Mutations in a nanobody directed at a DUF3912 domain-containing protein

The target is a small DUF3912 domain-containing protein. The site spans several of its strands, a helix near the C-terminus and the adjoining loops.

Target sequence: MLNFDITGQKAYVKDGPHRNQIGIIKRDSAENSAKYVIVIDGMDIDIELKDIVLIDVDVRQFHDWCEEQGYL

Starting nanobody (VHH): EVQLVESGGRLVRTGGSLRLSCAASGLTYGDYEMSWFRQAPGKEREVVADISESGSDTWHADFVKGRFTISRDNAKNTVYLQMNSLKPEDTAVYYCARLMRLGIVSFPHWGQGTQVTVSS

Folding the sequences together gives this model.
């Protein structure tokens, strides 16, 4: 994997008060955080990766990223 | 492999009704969550409705609530979207999607889309 990262990808959440709202994934700005947020209407919403669905992702690049991260 | 084919999209007048169908086929007919999305010209794709594997849990976006109803017939591997009280704002290509999982994260497997056009 070269430069692919889940950040910057469009996604939506499947649970919670923001269910099915579409936004852009970013890393949580907290230092040393492995957590992600989804930006919906300019607001950072905490998420867990198990609760998101990626939109318009290159499946090969995504697979390679997951393997590198140990999520497979 | 799963193949998704949407059908039923056409031109209708404001206030009209349509039923869209999404037929699924493939090597495995196991339970899976299905969603309907739509994309109007120049706009981002948005979630319209989704339905659980069994059909017992459904969700509809506020902009279609009371007007659209998602349903499924698992014996036919088909998911439906009943659209009533159509408005010009509902004009879009409608896509069905099966949620796929790769590791911890999900992504949709899209159908080809079906065009719905609502005239004033």
């Amino acid at each position: 994997m070269l430069n692919f990262d889940i950040t910057g990808q469009k996604a939506y959440v499947k649970d919670g008060p923001h269910r099915n709202q579409i936004g852009i994934i970013k890393r949580d700005s907290a230092e040393n955080s492995a957590k992600y947020v989804i930006v919906i209407d300019g607001m950072d919403i905490d998420i867990e990766l198990k609760d998101i669905v990626l939109i318009d992702v290159d499946v090969r690049q995504f697979h390679d990223w997951c393997e590198e991260q140990g999520y497979l | 492999e799963v193949q998704l084919v949407e059908s039923g999209g056409r031109l209708v007048r404001t206030g009209g009704s349509l039923r869209l169908s999404c037929a699924a086929s493939g090597l495995t007919y196991g339970d899976y969550e299905m969603s309907w999305f739509r994309q109007a010209p120049g706009k981002e794709r948005e979630v319209v409705a989704d339905i659980s594997e069994s059909g017992s849990d459904t969700w509809h976006a506020d902009f279609v609530k009371g007007r659209f109803t998602i349903s499924r017939d698992n014996a036919k591997n088909t998911v439906y979207l009943q659209m009533n009280s159509l408005k010009p704002e509902d004009t879009a290509v409608y896509y069905c999607a099966r949620l796929m999982r790769l590791g911890i994260v999900s992504f949709p497997h899209w159908g080809q889309g079906t065009q719905v056009t609502v005239s004033s």

All structures and outcomes here are computed, and none has been tested by experiment. Numbering is sequential along each chain and follows no antibody scheme. Each variant is made from, and compared with, the best design so far, called the template.

At the start, binder S106 in CDR3 makes backbone hydrogen bonds with target I52 and L54, while binder L102, V105 and F107 gather around target F62. Outside CDR3, binder E44, R45 and D50 form salt bridges with target K10, D56 and R19, respectively.

1. The S106L variant's predicted affinity for the target is maintained. Like serine, leucine rests on target V53 and pairs through its backbone with I52 and L54, so the larger side chain finds no new partner. Elsewhere, binder R101 gains a hydrogen bond to the target K50 backbone and binder R45 loses its salt bridge. The template is unchanged.

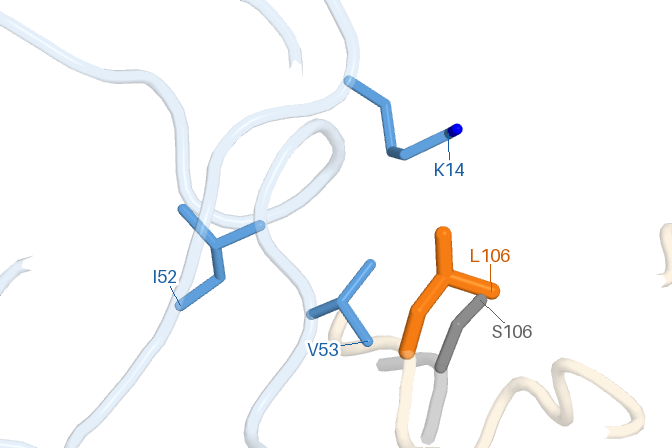
S106L, with the old side chain in gray, the new one in orange and target K14, I52 and V53 in blue. Only one of the repeated predictions is pictured each time, with dashes for its possible hydrogen bonds; the description keeps to bonds found in a majority of the models.

2. In this binder, L102P, F107M and P108A together leave modelled binding about the same. Proline 102 gives up target H63, while methionine adds target L54 and V57. Alanine 108, which has the amide hydrogen that proline lacks, bonds to the target L54 backbone, but binder S106 loses its bond to target I52. Gains and losses may cancel, and the mutations are not kept.

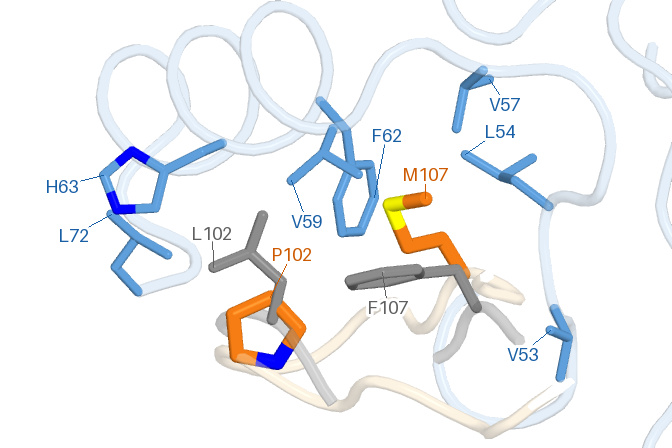
F107M and L102P beside target L54, V57, F62, H63 and L72.

3. Consider S106V. Relative to the template, predicted affinity is lowered. Serine pairs with the target strand at I52 and L54, whereas the variant cannot be placed reliably, leaving no contacts to compare. Since leucine is tolerated, branching close to the backbone may be the difficulty.

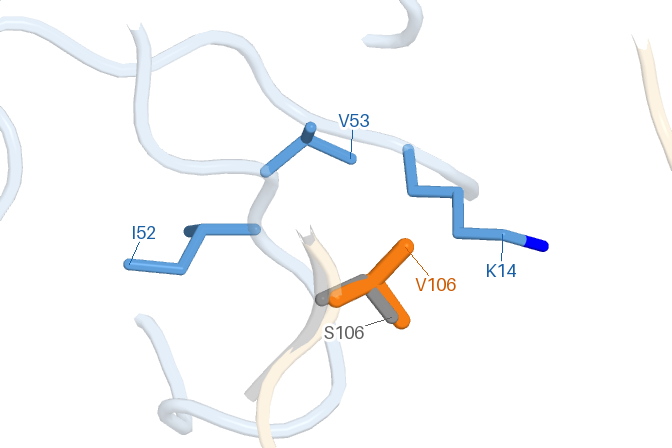
S106V near target K14, I52 and V53.

4. The combination of I104V, S106Y and P108T is expected to improve binding. Valine 104 leaves target L49 and K50 but gains a backbone hydrogen bond with Y71. Tyrosine loses the bond to target I52 yet reaches beyond V53 to K14 and K50, whose long aliphatic stems suit an aromatic ring. Threonine bonds to the target L54 backbone through both its main chain and its hydroxyl, where proline scarcely made contact. No single mutation can be credited, and all three enter the template.

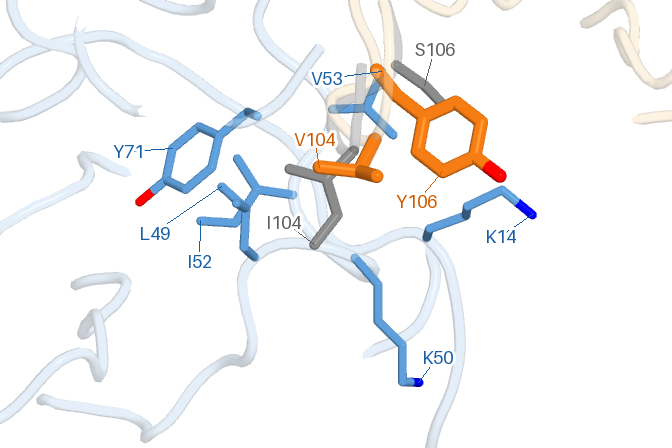
S106Y and I104V among target K14, L49, K50, V53 and Y71.

5. With T108K, the modelled association seems to deteriorate sharply. Lysine removes the hydroxyl that bonds to target L54, and no dependable arrangement of the complex emerges. A long, charged side chain may fit poorly against this strand.

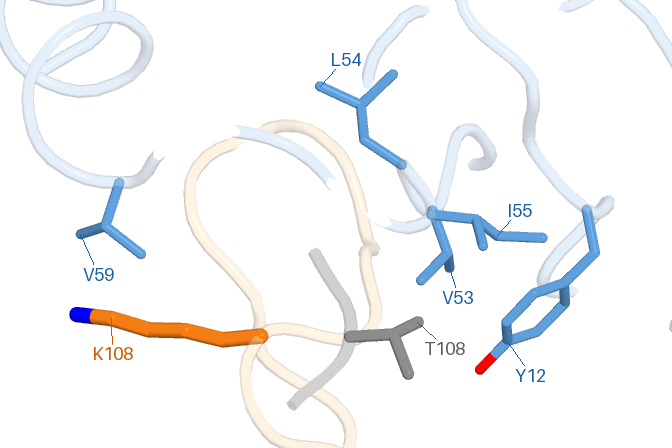
T108K laid onto the template's pose, with target Y12, V53, L54, I55 and V59.

6. The predicted interface after G103F is plausibly less stable. Glycine only grazes target Y71 and L72, and phenylalanine lies against both. However, binder L102 loses target L72, and binder V104 loses its backbone bond with target Y71. The ring appears to make its contacts at its neighbours' expense.

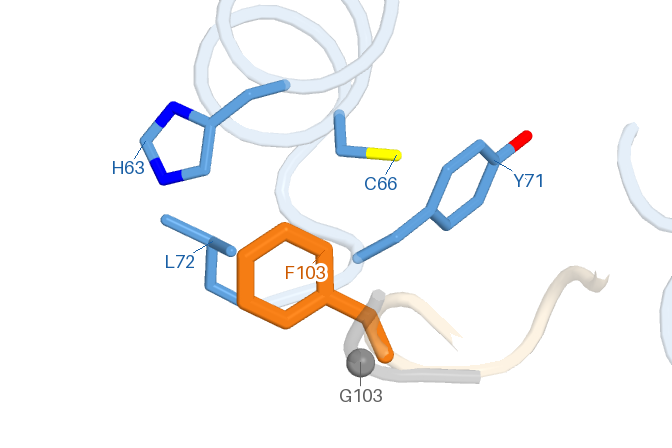
G103F near target H63, C66, Y71 and L72.

7. The computed affinity of the variant carrying Y106S, F107V and T108A decreases. The binder shifts on the target: the backbone bond to target L54 passes to position 107, serine 106 lies against target L54 and F62, and alanine 108 is left almost without contact. The backbone bond to target Y71 also goes. Together, the smaller side chains may let CDR3 slip out of register.

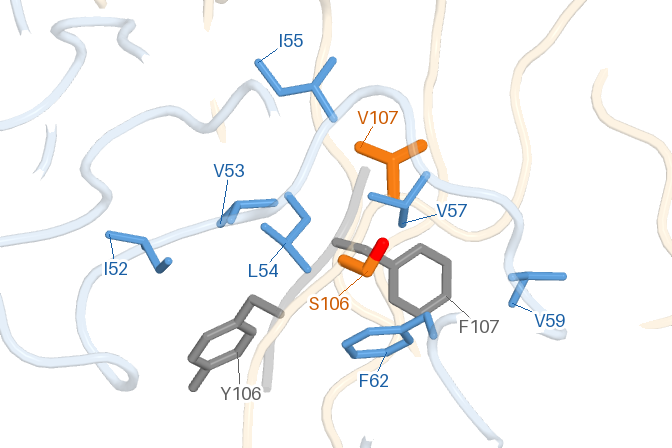
Y106S and F107V alongside target V53, L54, V57 and F62.

8. In this binder, S52D, Y106S and T108P reduce predicted binding. Binder position 52 has no lasting target contact in either form. Serine gives up target K14 and K50, and proline touches target I55 but forfeits both of threonine's bonds to L54. Binder V104 also parts from target Y71. The two reversions are the likelier cause, although neither is isolated.

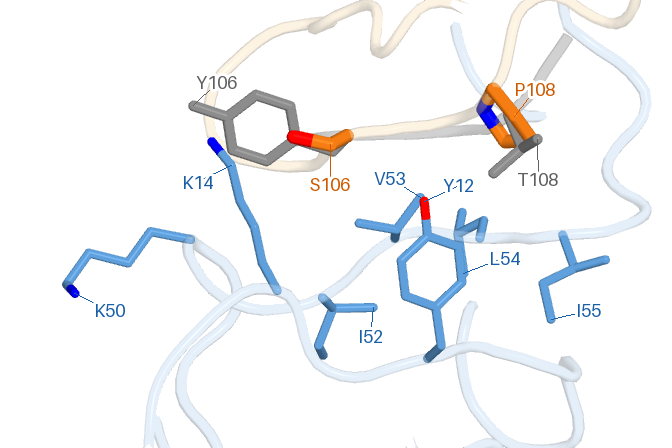
Y106S and T108P with target K14, K50, V53, L54 and I55.

9. Consider V105L. Relative to the template, modelled affinity is raised. Leucine keeps target L49, F62 and Y71, and exchanges C66 for I52 and W65. Its extra carbon probably fills this hydrophobic pocket between strand and helix more completely. L105 is carried forward.

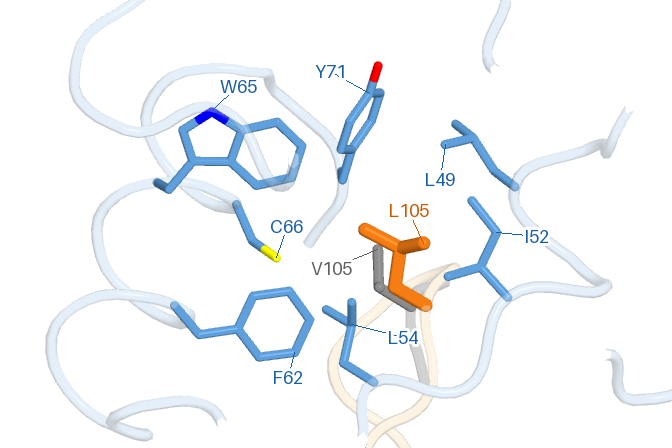
V105L amid target L49, I52, F62, W65, C66 and Y71.

10. L102E is expected to weaken binding. Glutamate touches the same target residues as leucine (F62, H63, C66 and L72) and adds a hydrogen bond to H63. That bond probably cannot repay the cost of drawing a carboxylate out of water onto a mostly nonpolar patch.

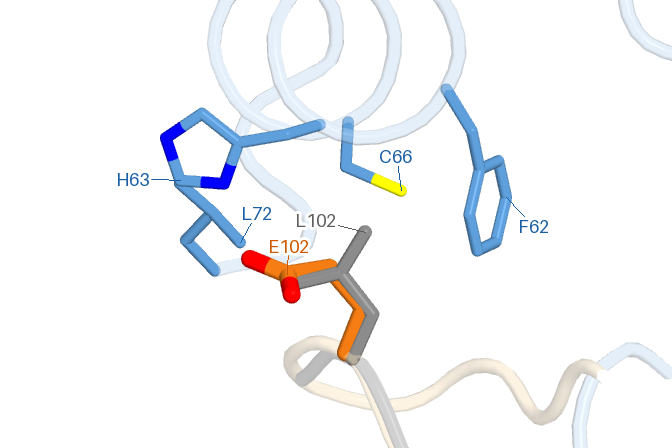
L102E facing target F62, H63, C66 and L72.

11. With D50Y, L99W and T108D, the computed association seems to deteriorate greatly. Tyrosine 50 loses the salt bridge to target R19 and the hydrogen bond to N20. Tryptophan extends from target V53 to Y12 and K14, while binder E33 loses its salt bridge with that lysine. Aspartate 108 bonds to target Y12 and keeps the backbone pairing with L54, but lacks threonine's side-chain bond there. Crowding at 99 or a partly buried charge at 108 could be responsible, but the effects cannot be separated.

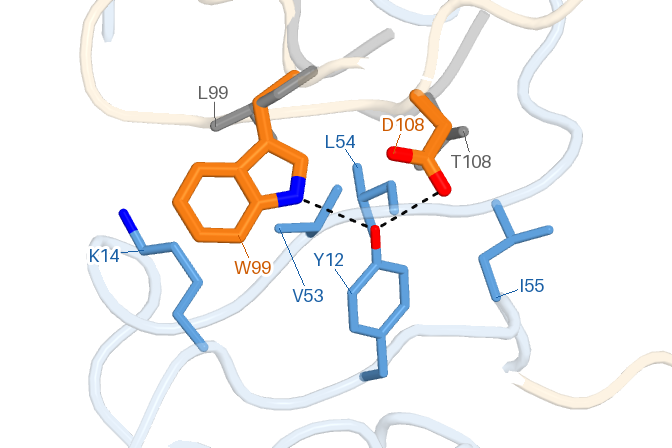
T108D and L99W near target Y12, K14, V53 and L54.

12. The modelled interface after F107R is plausibly as stable as before. Arginine retains target L54, V59 and F62 and loses only V57. Its aliphatic stem may stand in for the ring while the charged tip stays in solvent. The template keeps F107.

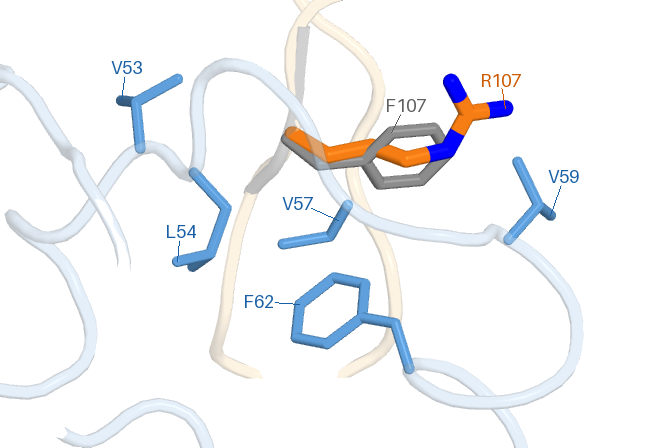
F107R beside target L54, V57, V59 and F62.

13. The predicted affinity of the variant carrying D50Y and V104L increases. Tyrosine again gives up the polar bonds to target R19 and N20. Leucine keeps the packing and backbone bond with target Y71 but loses L49. Elsewhere, binder T108 gains target I55 and binder L102 loses target C66. These contacts do not readily explain the gain, though they suggest that the salt bridge from binder D50 is dispensable. Both mutations join the template.

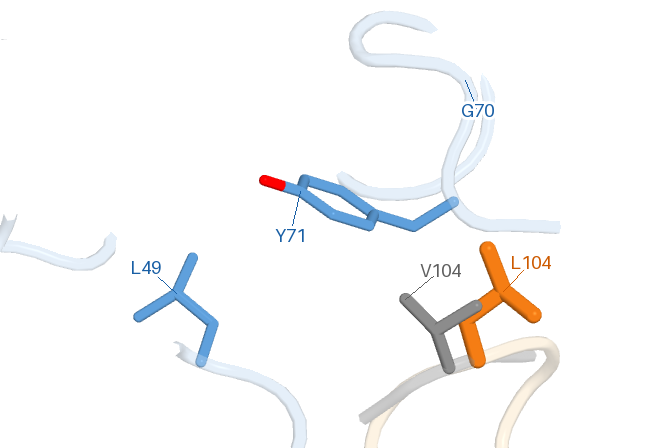
V104L next to target L49, G70 and Y71.

14. In this binder, L104V, Y106S and T108P greatly reduce computed binding. Valine leaves target Y71 for K50, and proline again lacks both bonds to target L54. Serine stays paired with the strand and trades packing on target K14 for a hydrogen bond. Losing anchors at both ends of this CDR3 segment may account for the size of the drop.

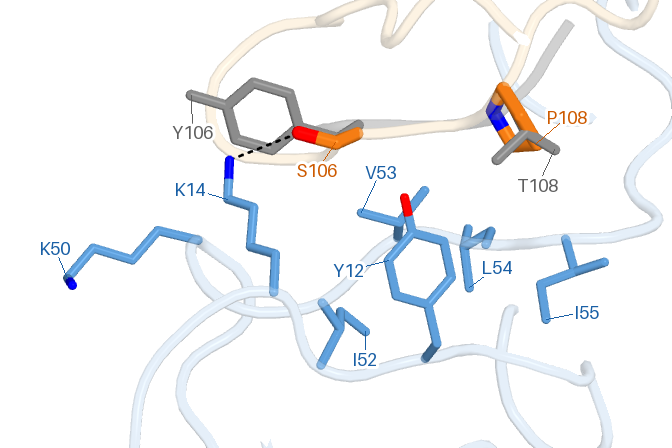
Y106S and T108P against target K14, V53, L54 and I55.

15. Consider G103S with L104V. Relative to the template, predicted affinity is much lower. Serine bonds to the target Y71 backbone and touches L72, but valine loses leucine's backbone bond and nearly all its packing with Y71. As with G103F, a side chain at 103 accompanies a lost bond at 104, although here either mutation could be the cause.

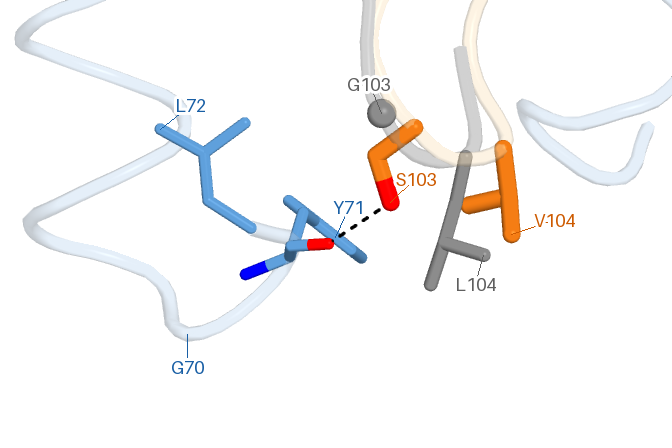
L104V and G103S near target G70, Y71 and L72.

16. L104I with L105V is expected to weaken binding substantially. Isoleucine preserves the contacts with target Y71. Valine loses target L49 and touches C66 instead, and binder F107 loses target V59. A less completely filled pocket at 105 would agree with variant 9, though isoleucine may also contribute.

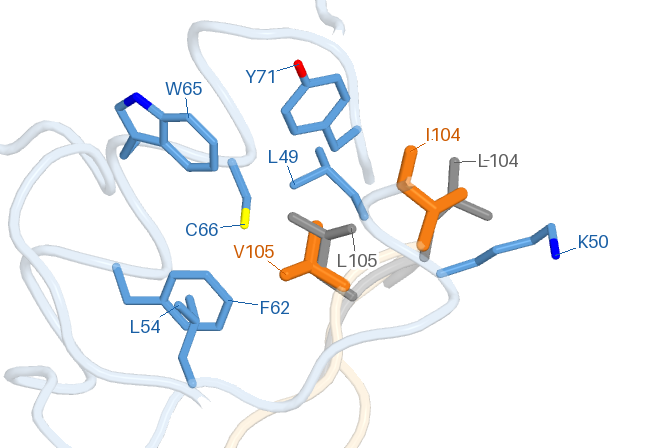
L105V and L104I among target L49, F62, C66 and Y71.

The best design is variant 13, which carries D50Y, I104L, V105L, S106Y and P108T. Its interface is modelled with confidence, and it is predicted to bind far better than the starting nanobody.

Final sequence: EVQLVESGGRLVRTGGSLRLSCAASGLTYGDYEMSWFRQAPGKEREVVAYISESGSDTWHADFVKGRFTISRDNAKNTVYLQMNSLKPEDTAVYYCARLMRLGLLYFTHWGQGTQVTVSS

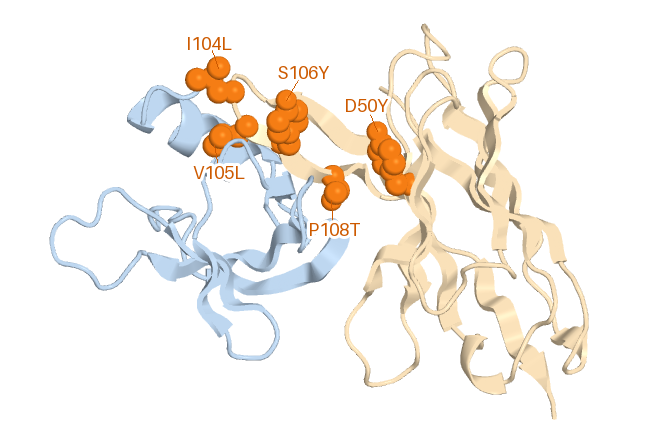
The final complex, with the target in pale blue, the binder in pale orange and the side chains that differ from the start as orange spheres.

The predictions favor a CDR3 that pairs with the target backbone at L54 and Y71 while covering the nonpolar surface around target F62. Leucine at 105 has the clearest support, being the only gain traced to one mutation. Leucine at 104 against target Y71, tyrosine at 106 across target K14 and V53, and threonine at 108 with its hydroxyl on the target L54 backbone are each favored as part of a combination. Position 102 suits a nonpolar residue and 103 suits glycine, while 107 accepts phenylalanine or a long flexible side chain. Outside CDR3, binder F37, V47 and W59 cover the target surface around Y12, N20 and I22, and binder E44, R45 and D57 form salt bridges with target K10, D56 and R19.

The predictions disfavor glutamate at 102, a bulky residue at 103, valine at 105 or 106, and lysine at 108. Combinations that put aspartate at 108 or restore proline there also fare poorly. In these models, a new contact seldom makes up for a lost hydrogen bond to the backbone of target L54 or Y71.